# Fitting an antibody to a HEPN domain

A surface that mixes charged, polar and greasy side chains is an awkward thing to bind. Covering a leucine is favorable, but covering an arginine or a glutamine strips away water that the binder must replace with suitable partners. Our target, a HEPN domain-containing protein from Chloroflexota, presents this mixture across its helices and loops.

Target sequence: MNSRHTWQQEYQSEIEHAELARLNGNAGMARVCARRAAGIVIGEYLARHGYSKLTHSAYDRIALFNRLPEVDQGLKIIAQHFLLKVNKNHEFAQDLDLIKDAQILKKTLLTNEN

Starting antibody Fv: VH: QVQLQQPGTDLVKPGASVKLSCKASGYTFTGFFMHWVKQRPGQGLEWIGNIYPGYGQTNQNEKFKNKATLTVDKSSSTAYMHLSSLTSEDSAVYYCAIEYSGFEYWGQGTTLTVSS VL: DIVMTQSQKFMSTSVGDRVSVTCKASQNEIVLPAWYQQKPGQSPKALIYSASKRFSGVPDRFTGSGSGTDFTLTISDVQSEDLTEYFCEQVNADSDTFGGGTKLEIK

Structure prediction before any mutation:
Amino acid sequence: MNSRHTWQQEYQSEIEHAELARLNGNAGMARVCARRAAGIVIGEYLARHGYSKLTHSAYDRIALFNRLPEVDQGLKIIAQHFLLKVNKNHEFAQDLDLIKDAQILKKTLLTNEN
Amino acid sequence: QVQLQQPGTDLVKPGASVKLSCKASGYTFTGFFMHWVKQRPGQGLEWIGNIYPGYGQTNQNEKFKNKATLTVDKSSSTAYMHLSSLTSEDSAVYYCAIEYSGFEYWGQGTTLTVSS
Amino acid sequence: DIVMTQSQKFMSTSVGDRVSVTCKASQNEIVLPAWYQQKPGQSPKALIYSASKRFSGVPDRFTGSGSGTDFTLTISDVQSEDLTEYFCEQVNADSDTFGGGTKLEIK
């Protein structure tokens, strides 16, 4: 199945939803959308590198990505941010920008030829 | 070089509590999950849970939910596991481990003996 | 929760043989287990990640294979130092599970 443009459209939609949620003060939804965006990027990366099909779970994709030895420590640290659970006091989001983290993952892992 | 230092032994009485330590060095302590694993004599490895030291978030095996509490001290790069209401079934070796591409780095383990 | 089952607790083999240690997952959604070796009195040592890839420094005689729910660690040309215990392990985002272990013994 050819899904090269479908993942990019889904990724962009999640980033836009995350940015809108953040603008509206909904940090929880912003984090959910950012994690979904990271899961889309990592899912495409895994597919390109011959790994078996995984669940649709962004958590599972990110956990397996962090076990890849070719991924440097800096990217693993960024990806670990998406495995953190949100508490109800919103303390998680103050010093992390999961939207920017997802964008770094996409830019670093997926280079599209045009 | 990644290192995880654990005390070699600890001896406690039934019903007491103990706090096991794992001092980490050689990597970004706050950026990776620290895992704890139990091994009774002659038995296999049991995953207890993990903690993300940067924010203190934990995941735990349901079997250990009321037995183990995981914490960290970021300033000393030390992870802790508090075990409560000790019985002879808690006598085991307890490992800390870091996950990079698998559990590549393990402490030497603390042998906990709960005297009856 | 996914259960990892190593159906044989003990296996007999001889130096120079080929032996296979098996591990079965209770579900078929996750396919990338790791394998560990543990010698008496020592911490586990990582051998295989992502079902089939060797960690650096692991001898070529250790091979991981399998897919779906059935995974195998094969040791070709068994050495005396290989007569010890092996565990499979599966990662999830919020949990990890080890197999029960398989001890290789001299026949």

All structures and outcomes here are model predictions, and none is an experimental result. Numbering runs sequentially along each chain, without an antibody scheme. Binder residues are marked heavy or light, and all others belong to the target. Each step edits the best design so far, called the reference.

## The heavy-chain loops, from target Arg67 to Ile77

Q: Relative to the starting design, is heavy Phe32Thr/Tyr100Gln/Ser101Asp with light Glu29Ser a tighter or a looser binder?

A: Looser, by prediction. In the reference, heavy Phe32 lies against Gln73, Lys76 and Ile77, heavy Tyr100 hydrogen-bonds to Gln73, and heavy Ser101 bonds to Lys76 and the Arg67 backbone. Light Glu29 only grazes the target. The variant has no reliable modelled position, so the loss cannot be assigned to one edit.

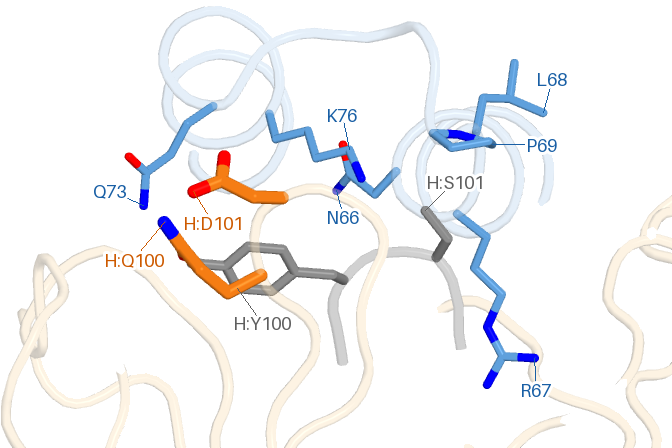
Heavy Tyr100Gln/Ser101Asp overlaid on the earlier pose near Arg67, Gln73 and Lys76, with old side chains gray, new ones orange and target residues blue. Here and below, any dashes link polar atoms that lie close in one sampled model; the text follows the consensus of the predictions, so the two can differ.

Q: What effect does heavy Phe32Asp alone have on affinity?

A: Predicted affinity decreases, and the starting design stays. The ring covers Ile77 and parts of Gln73 and Lys76. Aspartate might seem a good partner for that lysine, but no dependable pose emerges. A small, charged group is probably a poor substitute for a broad nonpolar face.

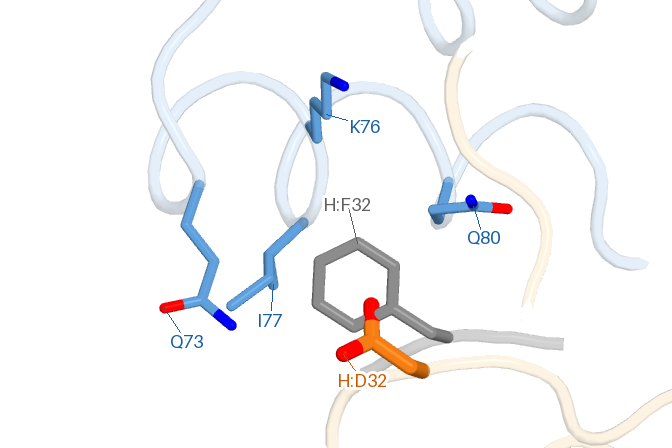
Heavy Phe32Asp overlaid on the earlier pose beside target Gln73, Lys76 and Ile77.

Q: After heavy Gly102Tyr, how well does the antibody bind?

A: Much better than before, the prediction says, and this becomes the reference. The glycine in CDR-H3 hardly meets Arg67, whereas tyrosine rests against it and forms a backbone-to-backbone hydrogen bond with it. Glycine has the same backbone groups, so tyrosine may help by steadying the loop as well as adding surface.

The neighbors adjust too. Heavy Tyr100 settles against Gln73, light Phe55 meets Pro69, and light Tyr49 bonds to Glu70, while heavy Ser101 gives up its packing against Arg67.

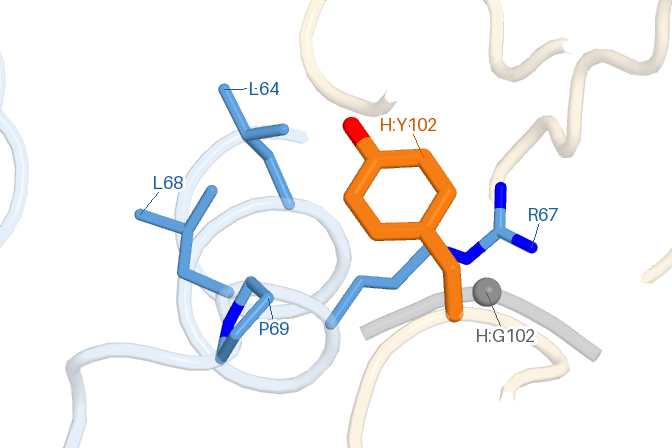
Heavy Gly102Tyr with target Leu64, Arg67, Leu68 and Pro69.

Q: True or false: heavy Glu99Asp with light Tyr49His/Ala93Met makes a weaker binder?

A: False. It is predicted to bind more strongly, and all three edits carry forward. Heavy Asp99 keeps the salt bridge to Arg67 on a shorter side chain. Light His49 still touches Pro69 but loses the Glu70 hydrogen bond, and light Met93 sits against Tyr59 as alanine did. Light Glu29 also ends up near the like-charged Asp60. These contacts do not explain the gain.

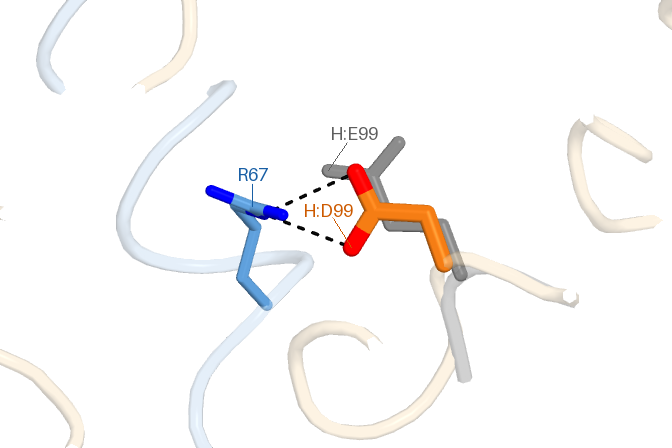
Heavy Glu99Asp beside target Arg67.

Q: Could heavy Phe32Asp weaken the interaction in this updated reference?

A: Yes, it is expected to weaken it greatly, and it is dropped. The phenylalanine still covers Gln73, Lys76 and Ile77, and the aspartate variant again cannot be placed reliably. Gains elsewhere apparently do not make this ring dispensable.

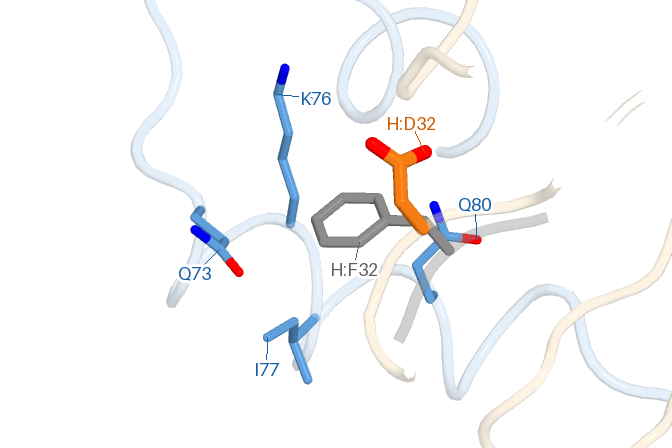
Heavy Phe32Asp superimposed on the earlier pose, with target Gln73, Lys76, Ile77 and Gln80.

## Around target Leu54, Arg67 and Gln80

Q: Is binding enhanced by heavy Phe33Trp/Tyr52Leu with light Ile30Phe/Val91Ile?

A: Yes, predicted binding is enhanced, and this becomes the reference. Heavy Trp33 hydrogen-bonds to Gln80, which phenylalanine, lacking a ring NH, could only lean against. Heavy Leu52 keeps contact with Gln80 but lets go of Leu84. Light Phe30 lies on Leu54, Asp60 and Leu64, where isoleucine met Lys53 and Leu54, and light Ile91 stays against Arg67.

Nearby, light Val31 gains Ala63 and Leu64, while heavy Tyr55 trades Ala93 and Asp95 for Gln94. Better coverage of the leucines and a polar partner for Gln80 are both plausible contributors, though neither is isolated.

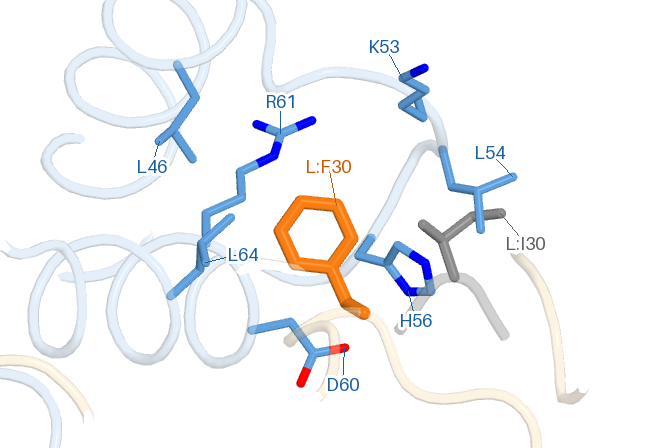
Light Ile30Phe among target Lys53, Leu54, Asp60 and Leu64.

Q: Does heavy Asp99Ala/Tyr102Gly with light Phe30Ile bind more tightly or more loosely than the reference?

A: Far more loosely, as modelled, so the reference stands. Alanine cannot form the salt bridge from heavy Asp99 to Arg67, and glycine removes the heavy Tyr102 ring beside that arginine. The light-chain ring over Leu54 and Leu64 goes too. Any of these could matter, and the new arrangement is uncertain.

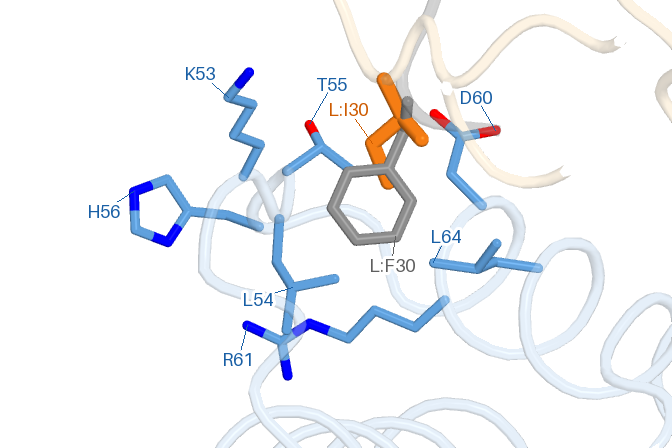
Light Phe30Ile with target Leu54, Asp60 and Leu64.

Q: How does heavy Gly31Ala/Tyr55Phe/Asp99Tyr with light Phe30Met affect affinity?

A: Computed affinity falls sharply, and nothing is kept. Heavy Gly31 has little target contact, but heavy Tyr55 hydrogen-bonds to His81, and phenylalanine lacks its hydroxyl. Heavy Tyr99 replaces an acidic partner of Arg67 with neutral bulk, and light Met30 replaces a flat ring with a flexible chain. Without a trustworthy pose, the lost charge is only one suspect.

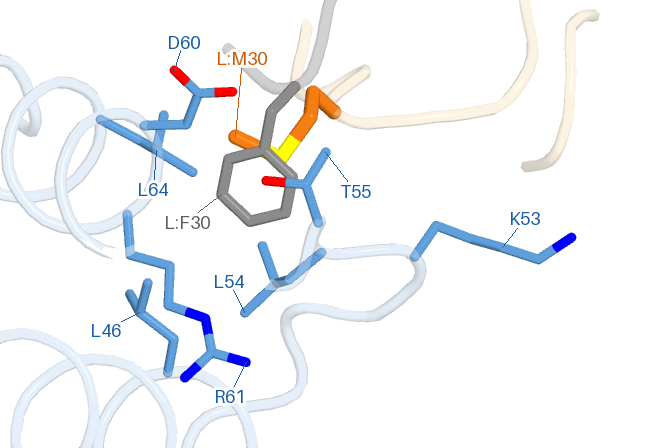
Light Phe30Met near target Leu46, Leu54, Asp60 and Leu64.

## Target Pro69, Gln73 and the flanking surfaces

Q: How well does the antibody bind after heavy Tyr27Phe?

A: About as well as before, by prediction, so the reference keeps tyrosine. Either ring merely brushes Gln73, which suggests that the hydroxyl does little at this edge of the interface.

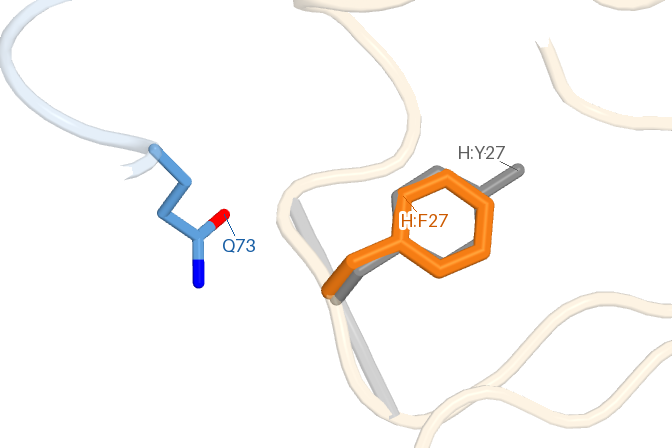
Heavy Tyr27Phe beside target Gln73.

Q: True or false: heavy Leu52Thr/Ser101Asp with light Met93Glu weakens binding?

A: True, predicted binding becomes much weaker, and the edits are discarded. In the reference, heavy Leu52 touches Gln80, heavy Ser101 touches Pro69, and light Met93 lies against Tyr59 and bonds to it through the backbone. No convincing pose is found for the variant. Acids may be costly here because neither proline nor tyrosine offers a countercharge.

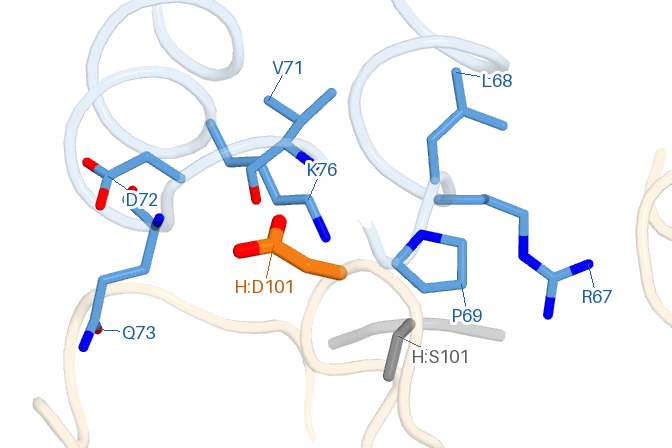
Heavy Ser101Asp overlaid on the earlier pose near target Arg67, Pro69 and Lys76.

Q: Could heavy Gly31Asn/Leu52Ile/Tyr100Phe with light Phe30Ile weaken the interaction?

A: Yes, the model expects weaker binding, and the reference holds. Heavy Asn31 gains Ile77, heavy Ile52 adds Leu84, and heavy Phe100 preserves the contacts with Gln73 and Lys76. However, light Ile30 leaves Asp60 and Leu64 to sit on Lys53, Leu54 and Thr55. Heavy Thr28 loses its hydrogen bonding to Gln73 and light Val31 loses Ala63, although light Leu32 picks up Leu64. The added packing seems not to repay these losses.

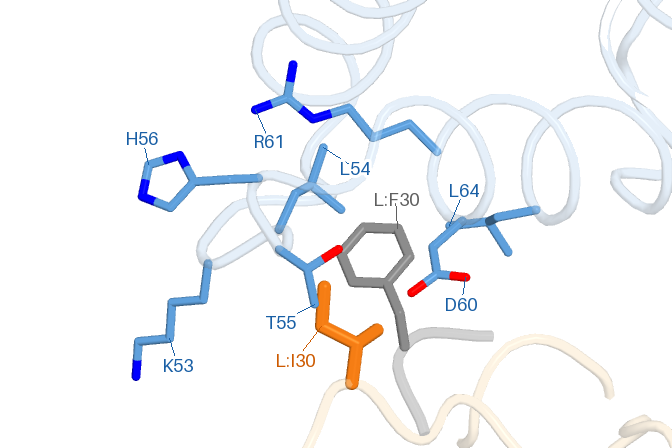
Light Phe30Ile among target Lys53, Leu54, Thr55, Asp60 and Leu64.

Q: Does heavy Thr28Leu with light Phe30Leu/Ser50Trp enhance binding?

A: No, modelled binding is greatly diminished, and the variant is set aside. Heavy Leu28 keeps the backbone bond to Gln73 and the contact with Ile77, but has no hydroxyl for threonine's side-chain bond. Light Leu30 shifts away from Asp60 and Leu64, as isoleucine did, and light Val31 loses Ala63 and Leu64.

Light Trp50 reaches much farther than serine, meeting Leu46, Tyr51, Leu54, Leu64 and Leu68 and bonding to the Ser52 backbone. Its bulk may displace its neighbors, a reminder that one well-packed residue does not guarantee a better interface.

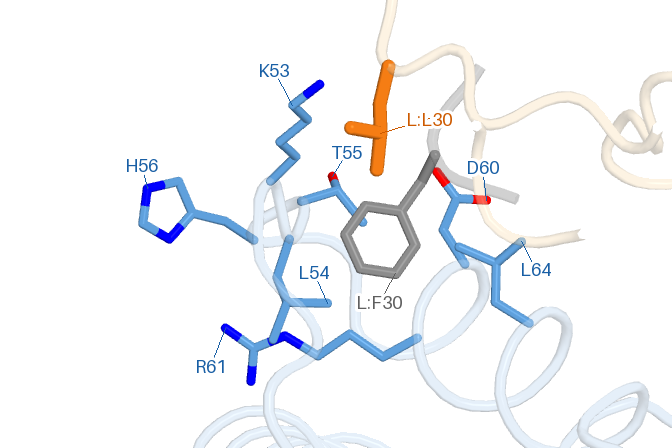
Light Phe30Leu with target Lys53, Leu54, Thr55 and Leu64.

Q: Is heavy Ser101Trp with light Phe30Leu/Phe55Tyr a tighter or a looser binder than the reference?

A: Much looser in the prediction, so it is not adopted. Heavy Ser101 and light Phe55 both touch Pro69, and enlarging them may crowd it. The light Phe30 ring is removed from the leucine patch as well. The pose is too uncertain to separate these effects.

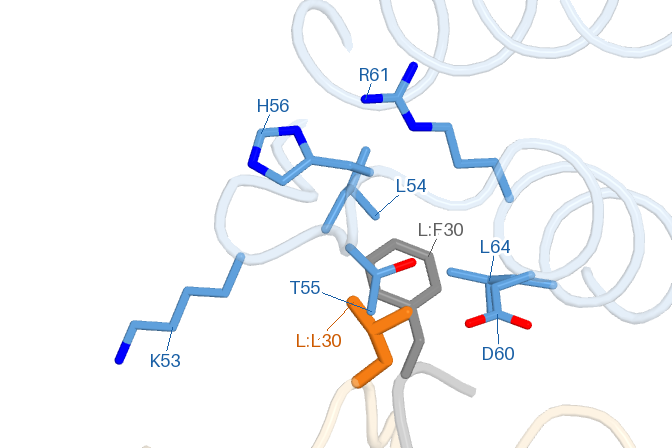
Light Phe30Leu near target Leu54, Asp60 and Leu64.

## The basic side chains, target Lys85 and Arg67

Q: What does heavy Gln57Leu/Phe103Ser/Glu104Ala do to affinity?

A: Predicted affinity drops steeply, leaving the reference unchanged. Heavy Gln57 lies along Leu84 and Lys85 and hydrogen-bonds to the Lys85 backbone, which a leucine side chain cannot do. Heavy Phe103 scarcely reaches Arg67 and heavy Glu104 has no consistent target contact, but they may support the shape of CDR-H3. No reliable pose is available to check this.

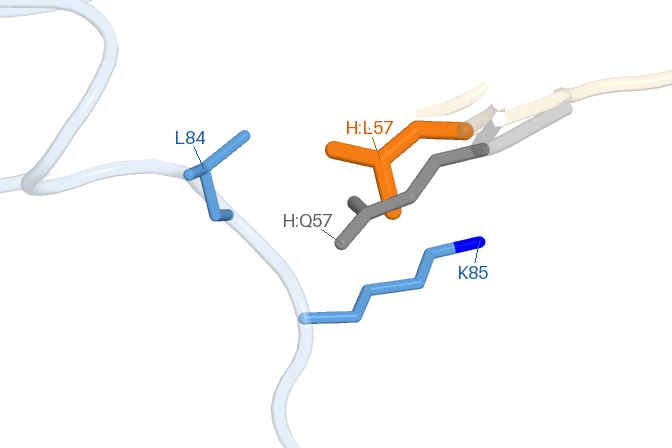
Heavy Gln57Leu overlaid on the earlier pose beside target Leu84 and Lys85.

Q: After heavy Leu52Val with light Phe55Lys/Ile91Lys/Asp96Asn, how well does the antibody bind?

A: It is expected to bind far less well, and the edits are dropped. Light Ile91 flanks Arg67 and light Asp96 forms a salt bridge with it, so these edits add positive charge and remove negative charge beside an arginine. Repulsion is a reasonable guess, though the new contacts are unresolved. Packing by light Phe55 on Pro69 and heavy Leu52 on Gln80 may also suffer.

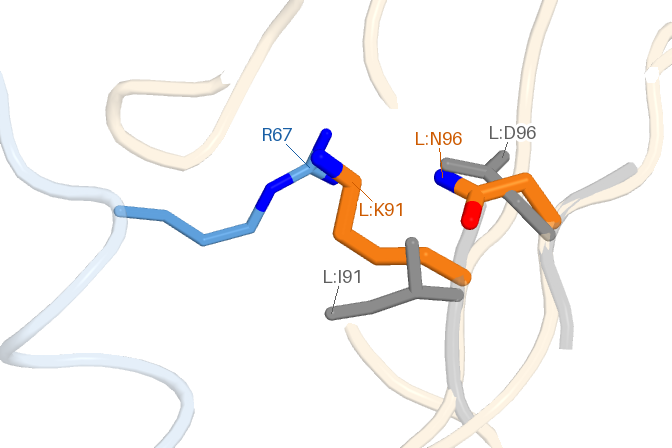
Light Ile91Lys/Asp96Asn overlaid on the earlier pose around target Arg67.

Q: True or false: heavy Trp33Lys/Gln57Tyr/Phe103Gln with light Lys53Met gives a weaker binder?

A: True, it is computed to be far weaker, and the reference stays. The edits replace hydrogen-bonding partners of Gln80 (heavy Trp33) and the Lys85 backbone (heavy Gln57). They also change light Lys53, which rests on Tyr51, and the marginally involved heavy Phe103. The variant cannot be positioned with confidence, so the cause remains open.

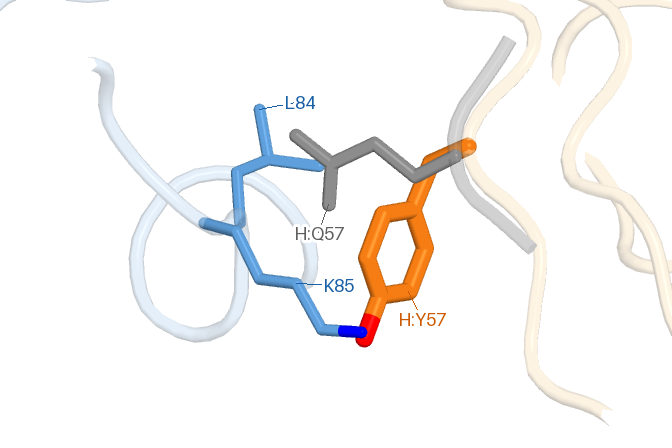
Heavy Gln57Tyr superimposed on the earlier pose near target Leu84 and Lys85.

## The whole interface

The best design carries heavy Phe33Trp/Tyr52Leu/Glu99Asp/Gly102Tyr and light Ile30Phe/Tyr49His/Val91Ile/Ala93Met. It is predicted to bind far better than the start, with a confidently modelled interface.

Final sequence: VH: QVQLQQPGTDLVKPGASVKLSCKASGYTFTGFWMHWVKQRPGQGLEWIGNILPGYGQTNQNEKFKNKATLTVDKSSSTAYMHLSSLTSEDSAVYYCAIDYSYFEYWGQGTTLTVSS VL: DIVMTQSQKFMSTSVGDRVSVTCKASQNEFVLPAWYQQKPGQSPKALIHSASKRFSGVPDRFTGSGSGTDFTLTISDVQSEDLTEYFCEQINMDSDTFGGGTKLEIK

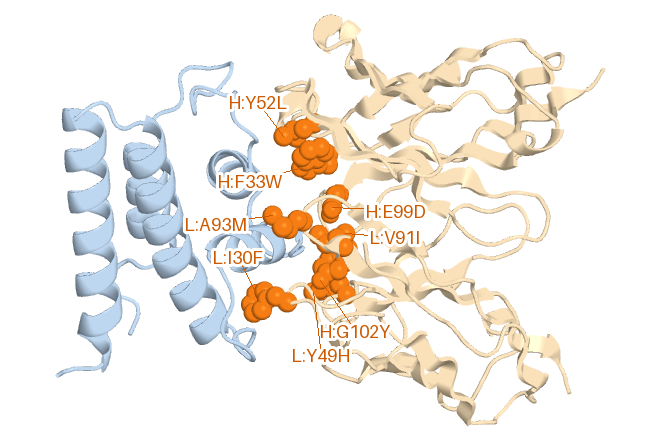
The final complex, with the target pale blue, the binder pale orange and side chains that differ from the start as orange spheres.

The predictions favor surrounding target Arg67 with both charge and packing. Heavy Asp99, light Glu89 and light Asp96 supply the acids, while heavy Tyr102 and light Ile91 supply the cover. The clearest evidence, from single edits, supports tyrosine over glycine at heavy 102, and phenylalanine over aspartate at heavy 32, against Gln73, Lys76 and Ile77.

Grouped edits give more tentative support to an aromatic ring at light 30 over Leu54 and Leu64, and to a small, neutral residue at heavy 101 beside Pro69. They also favor hydrogen-bonding side chains at heavy 28, 33 and 57, for Gln73, Gln80 and the Lys85 backbone respectively.

The predictions argue against an acid at heavy 32 and, less certainly, at heavy 101 or light 93. Designs that remove acids from around Arg67, put a lysine beside it, or give up the ring at light 30 also fare poorly in the models. Negative charge seems best placed where it meets the arginine directly, with uncharged side chains covering the surrounding patches.